The surface of human protein Hikeshi considered here comprised several strands and their adjoining loops. It offered a binder a pair of neighbouring acidic residues, along with nonpolar side chains that included methionine, phenylalanine, isoleucine and proline. The starting design was a helical minibinder of 119 residues.

Target sequence: MFGCLVAGRLVQTAAQQVAEDKFVFDLPDYESINHVVVFMLGTIPFPEGMGGSVYFSYPDSNGMPVWQLLGFVTNGKPSAIFKISGLKSGEGSQHPFGAMNIVRTPSVAQIGISVELLDSMAQQTPVGNAAVSSVDSFTQFTQKMLDNFYNFASSFAVSQAQMTPSPSEMFIPANVVLKWYENFQRRLAQNPLFW

Starting binder sequence: TPYAKAMLLRWKAILYRKQGDLEKAIEKLEEALRLNPKDPYAYLSLGKIYKRKGELEKAKEAFERAIEINPDSPLAWYMLARLYEEEGDTEEALKEYEEAYELDPENEEIKKELERLEK

Predicted structure:
């Protein structure tokens, strides 16, 4: 499945499904968001020959959604960071979210993911410079993202005495997430471009 | 999880449908519905496949089942309206488009279809 992460916020892993091949994350208070990370959770890969087109939607002054293509995620590139700070007043793109069950509010933007054929995705052109290229901006975003990921993962920690194994569920010890977080911070401080 | 497996089966059905193997697509959707019997998106996919095969009554039944499971989805009403229009039943198509519009009044695609049929 998919995840959506904004620095300083809880990671979202429960996308709202709006069609058989379309998923949406809500972004409340979107005006304070500069970057979003969209990634695959790794439990459900795309079928071979398919991938995900990633869109950003914000309400215009009349509350009407304006959709913009940010880029792509695939099995070969399962995560991407998108800059959205410059897109909040742009023109809309052609998009596949027309007749969707989308809740609209004046201050809530959305990230849309459309599962599509790779050949169809190759013909699409993302808007502007949505991809992040600045080392300093990326470092700050990555640090806030790691803080949010740690807080999220820690909120699901359970003691071994409380675990009831299920074939459909996996568990990680809480301190594994902390150790990963500390190691990643150390590596990032040594080489901000090691990623 | 059974939910995650049902979703993968639906995505495989989309791939088979695009490859033109409609029978394998149906098989995967029926398999998905055994894992998740109240999946409106599996019924939406079935409806699209039956419409493409020209089996319009089966397509209608599938879209109606999707509406029964989730009546607040403008997509399911919209797809049913498109089916009625293909059958030439413009009056019923308009009714179903109006249901979709009431659920999503800011949807430009639905507005466009309503305006077109009112001519």
């Amino acid at each position: 499945m998919f995840g959506c992460l904004v620095a300083g916020r809880l990671v979202q892993t429960a996308a709202q499904q709006v069609a058989e091949d379309k998923f949406v994350f809500d972004l409340p208070d979107y005006e304070s968001i500069n970057h979003v990370v969209v990634f695959m959770l790794g439990t459900i890969p795309f079928p071979e020959g398919m991938g995900g087109s990633v869109y950003f939607s914000y309400p215009d002054s009349n509350g009407m959604p304006v959709w913009q293509l940010l880029g792509f995620v695939t099995n070969g590139k399962p995560s991407a960071i998108f800059k959205i700070s410059g897109l909040k007043s742009g023109e809309g793109s052609q998009h596949p979210f027309g007749a969707m069950n989308i809740v609209r509010t004046p201050s809530v933007a959305q990230i849309g993911i459309s599962v599509e054929l790779l050949d169809s995705m190759a013909q699409q052109t993302p808007v502007g410079n949505a991809a992040v290229s600045s080392v300093d901006s990326f470092t700050q975003f990555t640090q806030k993202m790691l803080d949010n990921f740690y807080n999220f993962a820690s909120s699901f920690a359970v003691s071994q005495a409380q675990m009831t194994p299920s074939p459909s569920e996996m568990f990680i010890p809480a301190n594994v997430v902390l150790k990963w977080y500390e190691n990643f911070q150390r590596r990032l401080a040594q080489n901000p471009l090691f990623w | 999880t059974p939910y995650a497996k049902a979703m993968l089966l639906r995505w495989k059905a989309i791939l088979y449908r695009k490859q033109g193997d409609l029978e394998k697509a149906i098989e995967k959707l029926e398999e998905a519905l055994r894992l998740n019997p109240k999946d409106p998106y599996a019924y939406l996919s079935l409806g699209k496949i039956y419409k493409r095969k020209g089996e319009l009554e089966k397509a209608k039944e599938a879209f109606e089942r999707a509406i029964e499971i989730n009546p607040d989805s403008p997509l399911a009403w919209y797809m049913l309206a498109r089916l009625y229009e293909e059958e030439g039943d413009t009056e019923e198509a308009l009714k179903e488009y109006e249901e979709a519009y009431e659920l999503d009044p800011e949807n430009e695609e639905i507005k466009k279809e309503l305006e077109r049929l009112e001519k």

All structures and all changes in binding were computed, and none was confirmed by measurement. Each candidate was made from, and compared with, the best design so far, termed the incumbent. The starting design could not be placed reliably on the target.

## Candidate 1

With K18V, Y41T and D104Q, the binder was predicted to perform as poorly as the starting design. Neither had a dependable binding mode, so no contacts could be compared, and the starting design remained the incumbent.

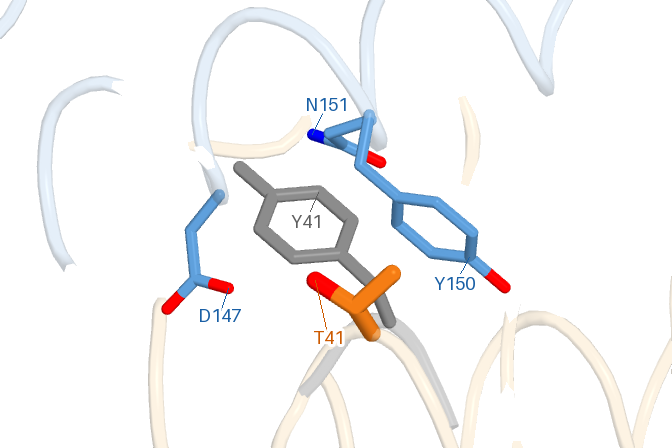
Binder Y41T near target D147, Y150 and N151, with the old binder laid onto the new pose (old side chain gray, new side chain orange, target residues blue). In every panel, a dashed line is a polar contact in that particular model; the text counts only contacts that most of the models share.

## Candidate 2

According to the model, M79R, Y97L and D104A likely enhanced binding. A defined complex emerged, in which binder R79 on helix 5 formed a salt bridge with target E20. Binder L97 on helix 6 and A104 in a loop made no lasting contact. The charge pair was a plausible contributor, although its effect was not isolated. All three replacements were carried forward.

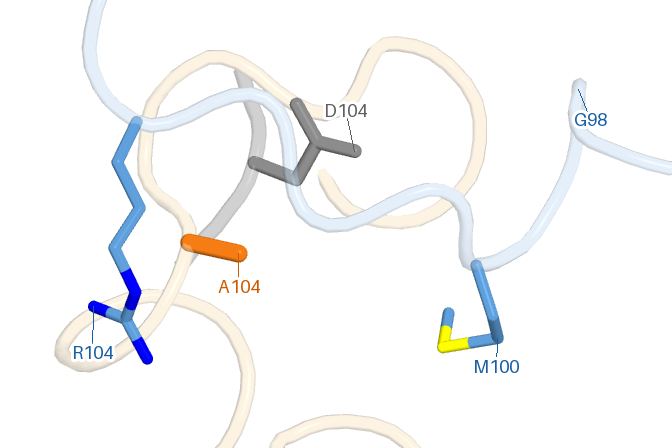
Binder D104A, shown with target G98, M100 and R104.

## Candidate 3

With K5R and Q19R, both on helix 1, the binder was predicted to hold the target more firmly. Position 5 stayed out of contact, whereas R19 reached far enough to graze target E48, G49 and L117, which glutamine had not. Positive charge near E48 may have helped, although binder R10 lost its hydrogen bond to the target E20 backbone and binder E109 left target A99. Both replacements were kept.

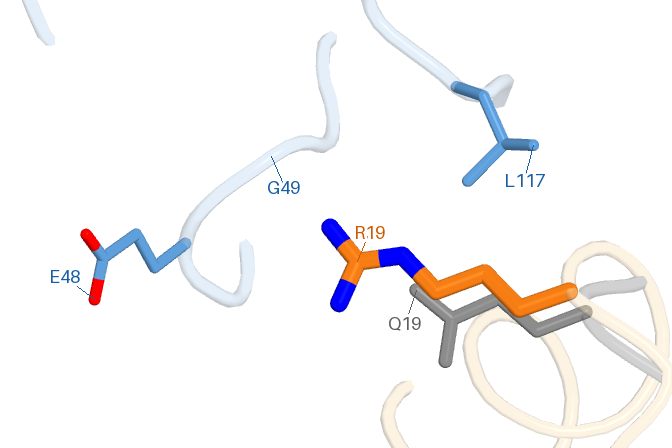
Binder Q19R, shown with target E48, G49 and L117.

## Candidate 4

For the A4G, L15Y and K18Y variant, predicted affinity fell relative to the incumbent. On helix 1, G4 still brushed target I44, Y15 added target L117 to the existing contact with M50, and Y18 rested on L117 as lysine had. Polar contacts were even gained elsewhere, so the contacts did not explain the decline. Glycine may have destabilized the helix, or the tyrosines may have been too bulky. The candidate was discarded.

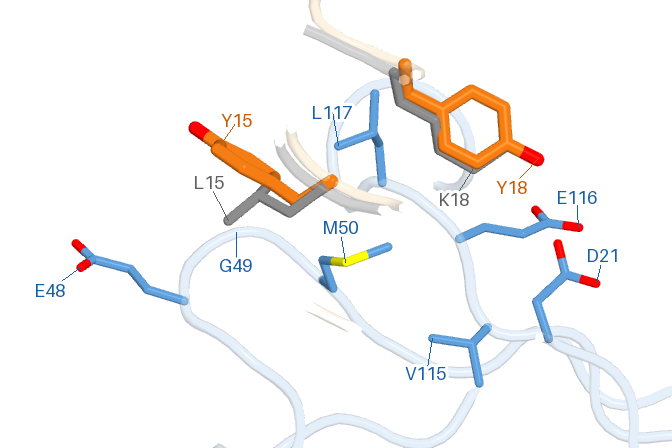
Binder L15Y and K18Y among target residues including D21, M50 and L117.

## Candidate 5

A4V, L8F, K12R and L15M were assessed together, and the binder was predicted to outperform the incumbent. Along helix 1, V4 settled against target I44, which alanine had only grazed, and M15 spanned target P47 and M50, where leucine had met only M50. Conversely, F8 and R12 loosened the contacts at their positions with target I44 and P47, respectively. A better nonpolar fit at positions 4 and 15 may have outweighed those losses. All four replacements were retained.

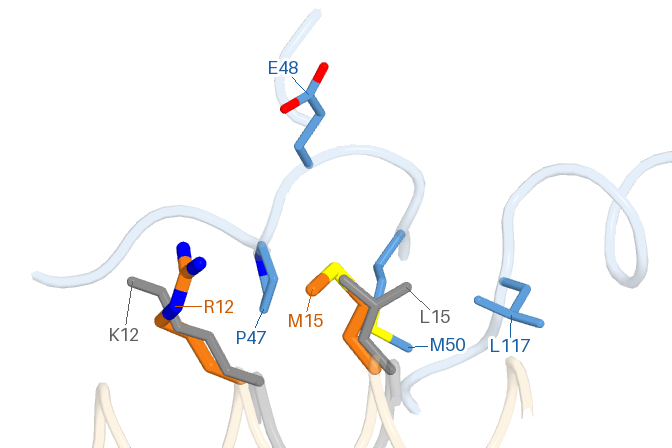
Binder L15M and K12R, shown with target P47, E48, M50 and L117.

## Candidate 6

The model indicated that R10M and K48R likely had little effect on binding. On helix 1, M10 lay against target E20, where arginine had skimmed Q17 and E20. On helix 3, R48 preserved the lysine's salt bridge to target E20. Elsewhere, nonpolar contacts were both gained and lost, and binder R17 gave up its bridge to target E20. Neither replacement was adopted.

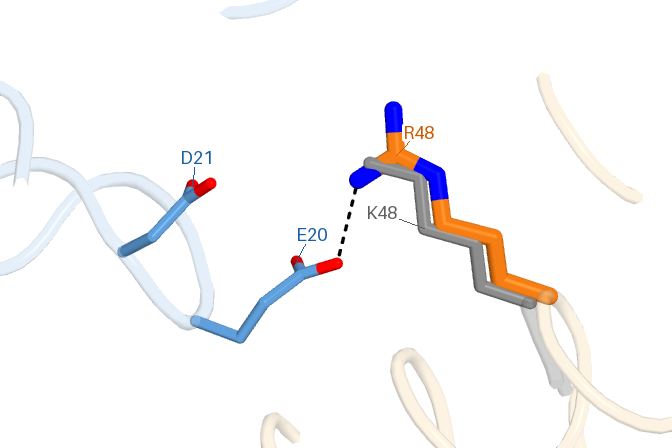
Binder K48R, shown with target E20 and D21.

## Candidate 7

With M15L, S45N and E55K, the binder was predicted to hold the target far less firmly, and it could no longer be placed reliably. In the incumbent, M15 had covered target P47 and M50, S45 on helix 3 had lightly touched target E20, and loop residue E55 had made no steady contact. Since earlier incumbents had tolerated L15, S45N was the likelier cause. The incumbent stood.

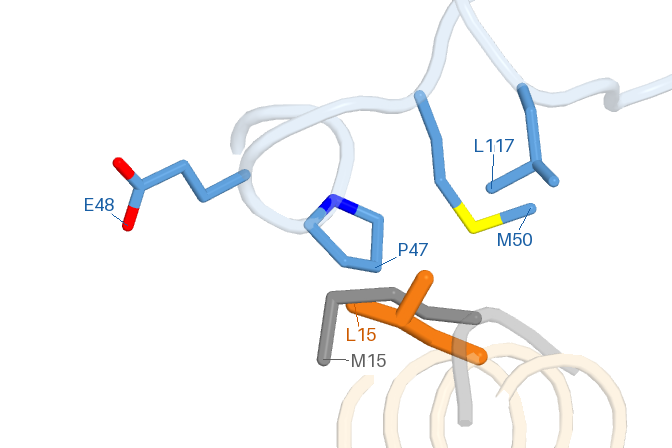
Binder M15L, shown with target P47, E48, M50 and L117.

## Candidate 8

For the S45N, D89R and A104D variant, predicted affinity fell sharply, and no credible complex remained. Binder loop positions 89 and 104 had lacked steady contact with the target. The recurrence of S45N suggested that the larger amide fitted poorly where serine had approached target E20, although the altered loop charges could also have contributed. None of the replacements was kept.

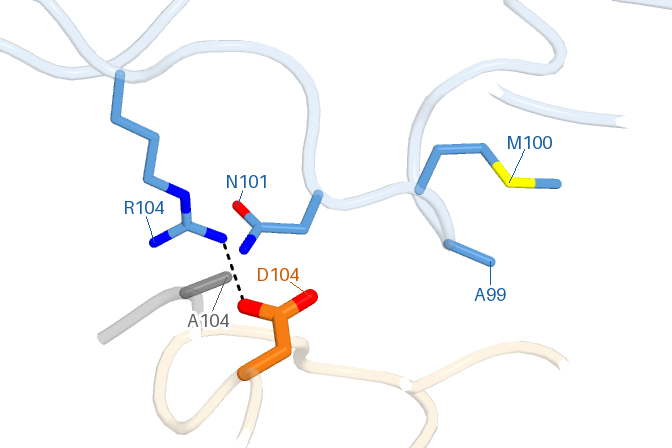
Binder A104D, shown with target A99, M100, N101 and R104.

## Candidate 9

Y41L was assessed alone, and the binder was predicted to underperform the incumbent by a wide margin. On helix 3, leucine still lay against target Q17, A19 and E20, but could not reproduce the tyrosine's hydrogen bond to the Q17 backbone. The salt bridge from binder R79 to target E20 also disappeared, and new contacts with target M100 and R104 did not compensate. Nonpolar packing alone thus appeared insufficient here, and Y41 was retained.

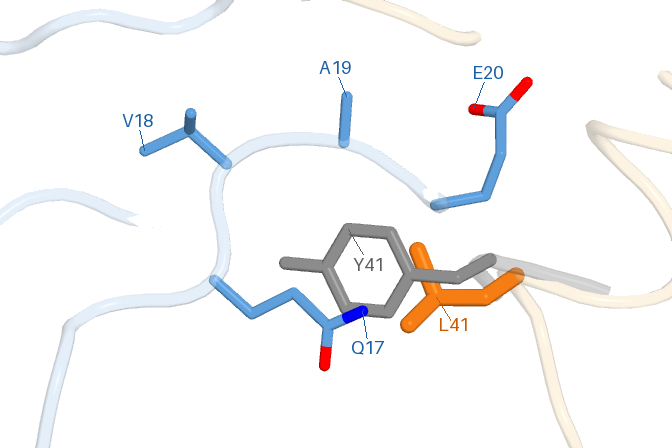
Binder Y41L, shown with target Q17, V18, A19 and E20.

## Candidate 10

By the model's account, Y3R, F8M and K53L likely enhanced binding slightly. Position 3 on helix 1 and position 53 on helix 3 remained out of contact, and M8 grazed target I44 as phenylalanine had. Contacts with target A99 and N101 were lost elsewhere, so the interface offered no clear reason for the small gain. The candidate became the incumbent.

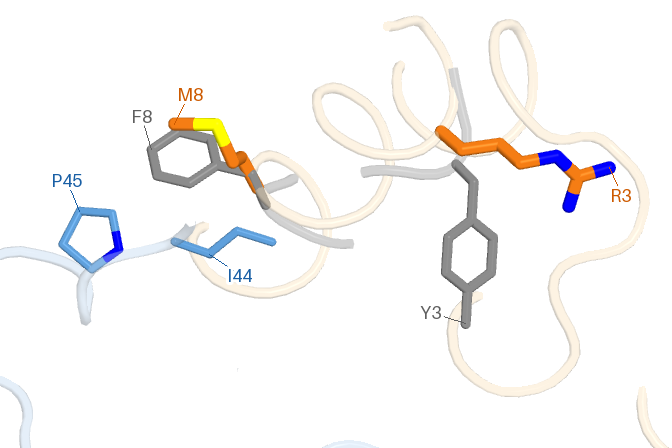
Binder F8M and Y3R, shown with target I44 and P45.

## Candidate 11

With M15L and S45N, the binder was expected to grip the target much less firmly. Binder M15 had rested on target M50 and S45 had just reached target E20, but the variant had no dependable binding mode. This pair therefore sufficed to disrupt the modelled complex without E55K, and it was rejected.

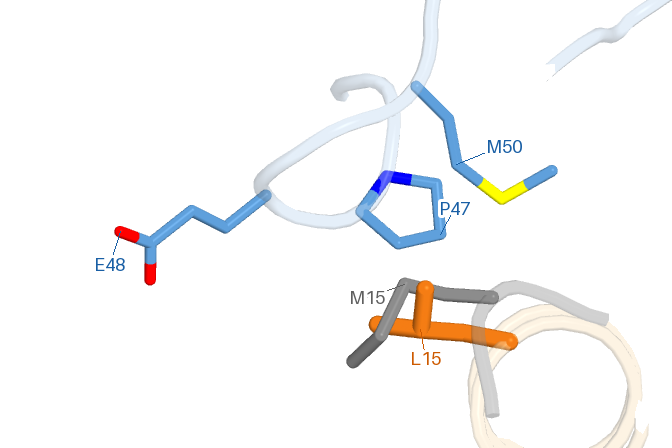
Binder M15L, shown with target P47, E48 and M50.

## Candidate 12

For the I14E, R17K and E106L variant, computed affinity dropped below that of the incumbent. On helix 1, I14 had lain against target E20 and D21, and glutamate brought a negative charge close to both. K17 kept the arginine's salt bridge to E20 but not to D21, while loop position 106 exchanged target R104 for M64 and N101. Repulsion was a plausible cause, though binder M7 and W11 also lost nonpolar contacts. The incumbent was unchanged.

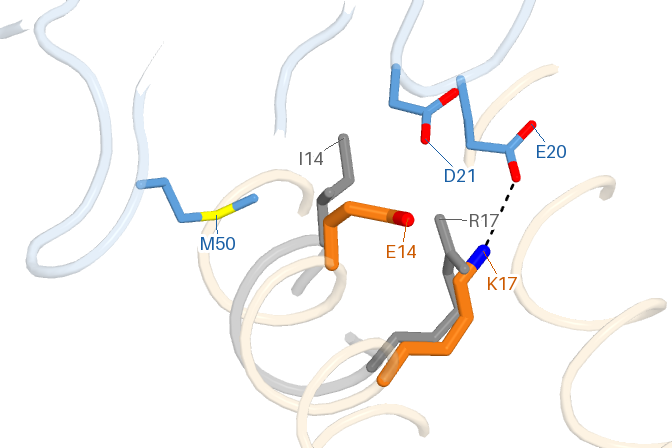
Binder I14E and R17K, shown with target E20, D21 and M50.

## Candidate 13

When M15L, S45N and E96A were assessed, the binder was predicted to perform far worse than the incumbent. No reliable placement was found, so the former contacts of M15 with target M50 and of S45 with target E20 could not be followed. Removing the charge of binder E96, a helix 6 residue without steady target contact, did not rescue the other two replacements. All were discarded.

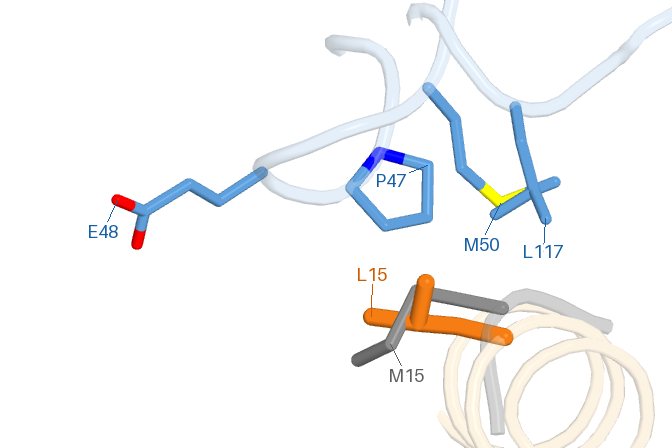
Binder M15L, shown with target P47, E48, M50 and L117.

## Candidate 14

The model suggested that M15L, E55K and E108W likely left binding about the same. L15 retained the contact with target M50, loop residue K55 stayed clear of the target, and position 108 on helix 7 moved from target M64 to P65. Tolerance of M15L and E55K here strengthened the inference that S45N had caused the earlier losses of a defined complex. The incumbent was kept.

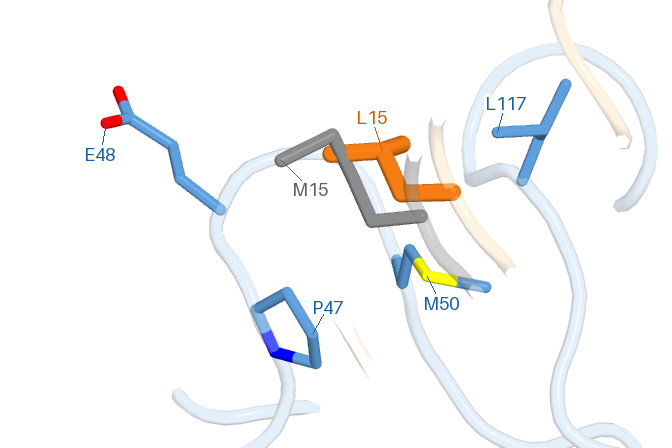
Binder M15L, shown with target P47, E48, M50 and L117.

## Candidate 15

With R10M alone, the binder was predicted to hold the target more firmly. Arginine had skimmed target Q17 and E20, whereas methionine made no persistent contact, but neighbouring binder W11 gained packing against target I44 and P45. The benefit may therefore have been indirect, through the seating of helix 1. It also seemed to depend on context, since R10M had brought no gain alongside K48R in an earlier incumbent. The replacement was carried forward.

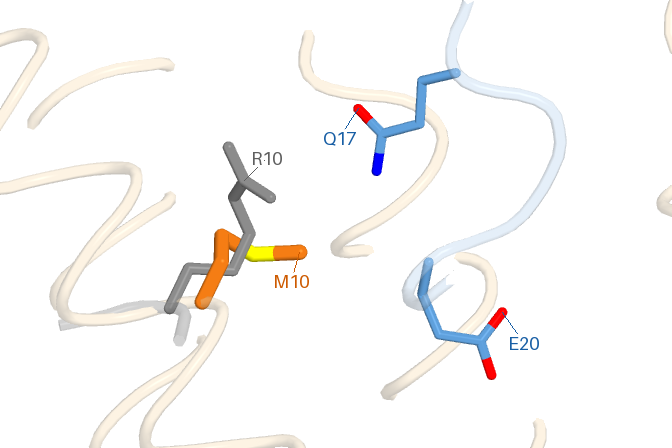
Binder R10M, shown with target Q17 and E20.

## Candidate 16

For the R17E and Y41N variant, predicted affinity stayed roughly level. Binder position 17 lost its salt bridges to target E20 and D21, suggesting that they were dispensable in this setting. N41 gave up packing against target V18 and A19, but still met Q17 and E20 and formed a hydrogen bond with Q17. That bond may explain why asparagine was tolerated where leucine was not. Neither replacement was adopted.

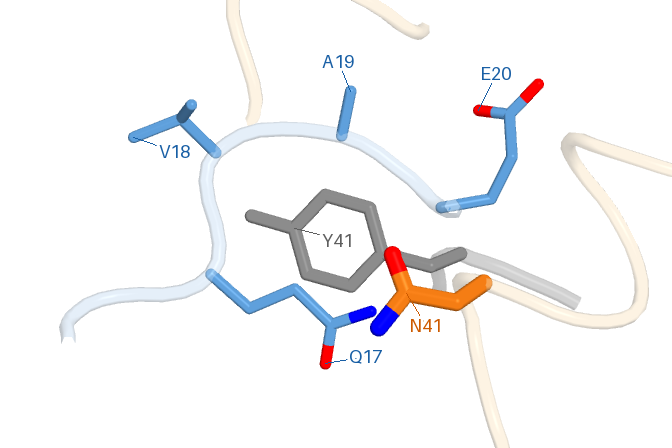
Binder Y41N, shown with target Q17, V18, A19 and E20.

## Final design and target preferences

Candidate 15 was the best design overall. It was predicted to bind far better than the starting design, although confidence in its modelled interface was only moderate. Relative to the start, it carried Y3R, A4V, K5R, L8M, R10M, K12R, L15M, Q19R, K53L, M79R, Y97L and D104A.

Final binder sequence: TPRVRAMMLMWRAIMYRKRGDLEKAIEKLEEALRLNPKDPYAYLSLGKIYKRLGELEKAKEAFERAIEINPDSPLAWYRLARLYEEEGDTEEALKELEEAYELAPENEEIKKELERLEK

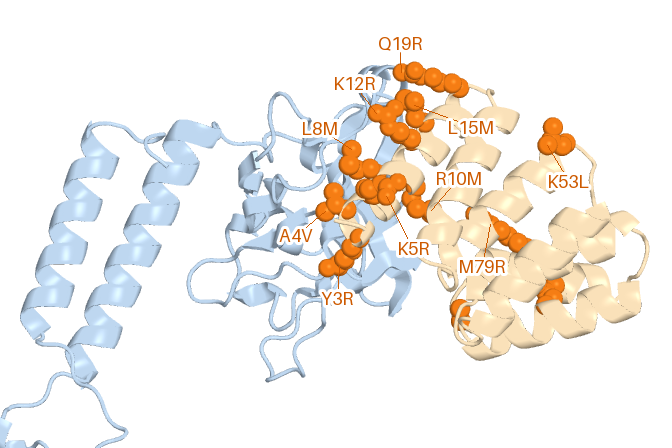
The whole final complex, with the target in pale blue, the binder in pale orange and side chains that differ from the start as orange spheres.

The predictions favored a nonpolar face on binder helix 1, with V4 and M7 against target I44, M15 against target M50, and W11 in a patch including target F2, F23, I44 to P47, and V115. W11 was never replaced, so its importance was inferred from contacts alone. Methionine was preferred to arginine at binder position 10 when tested singly.

Around target E20 and D21, the favored design combined nonpolar I14 with salt bridges from binder R17, K18, K48 and R79, although those of R17 appeared expendable. Binder R19 added a hydrogen bond to the target E48 backbone. The predictions also favored a side chain at binder position 41 able to hydrogen bond with target Q17, and the small serine at position 45. They argued against leucine at binder position 41 and, on the evidence of combined replacements only, against asparagine at 45 and, more tentatively, a negative charge at 14.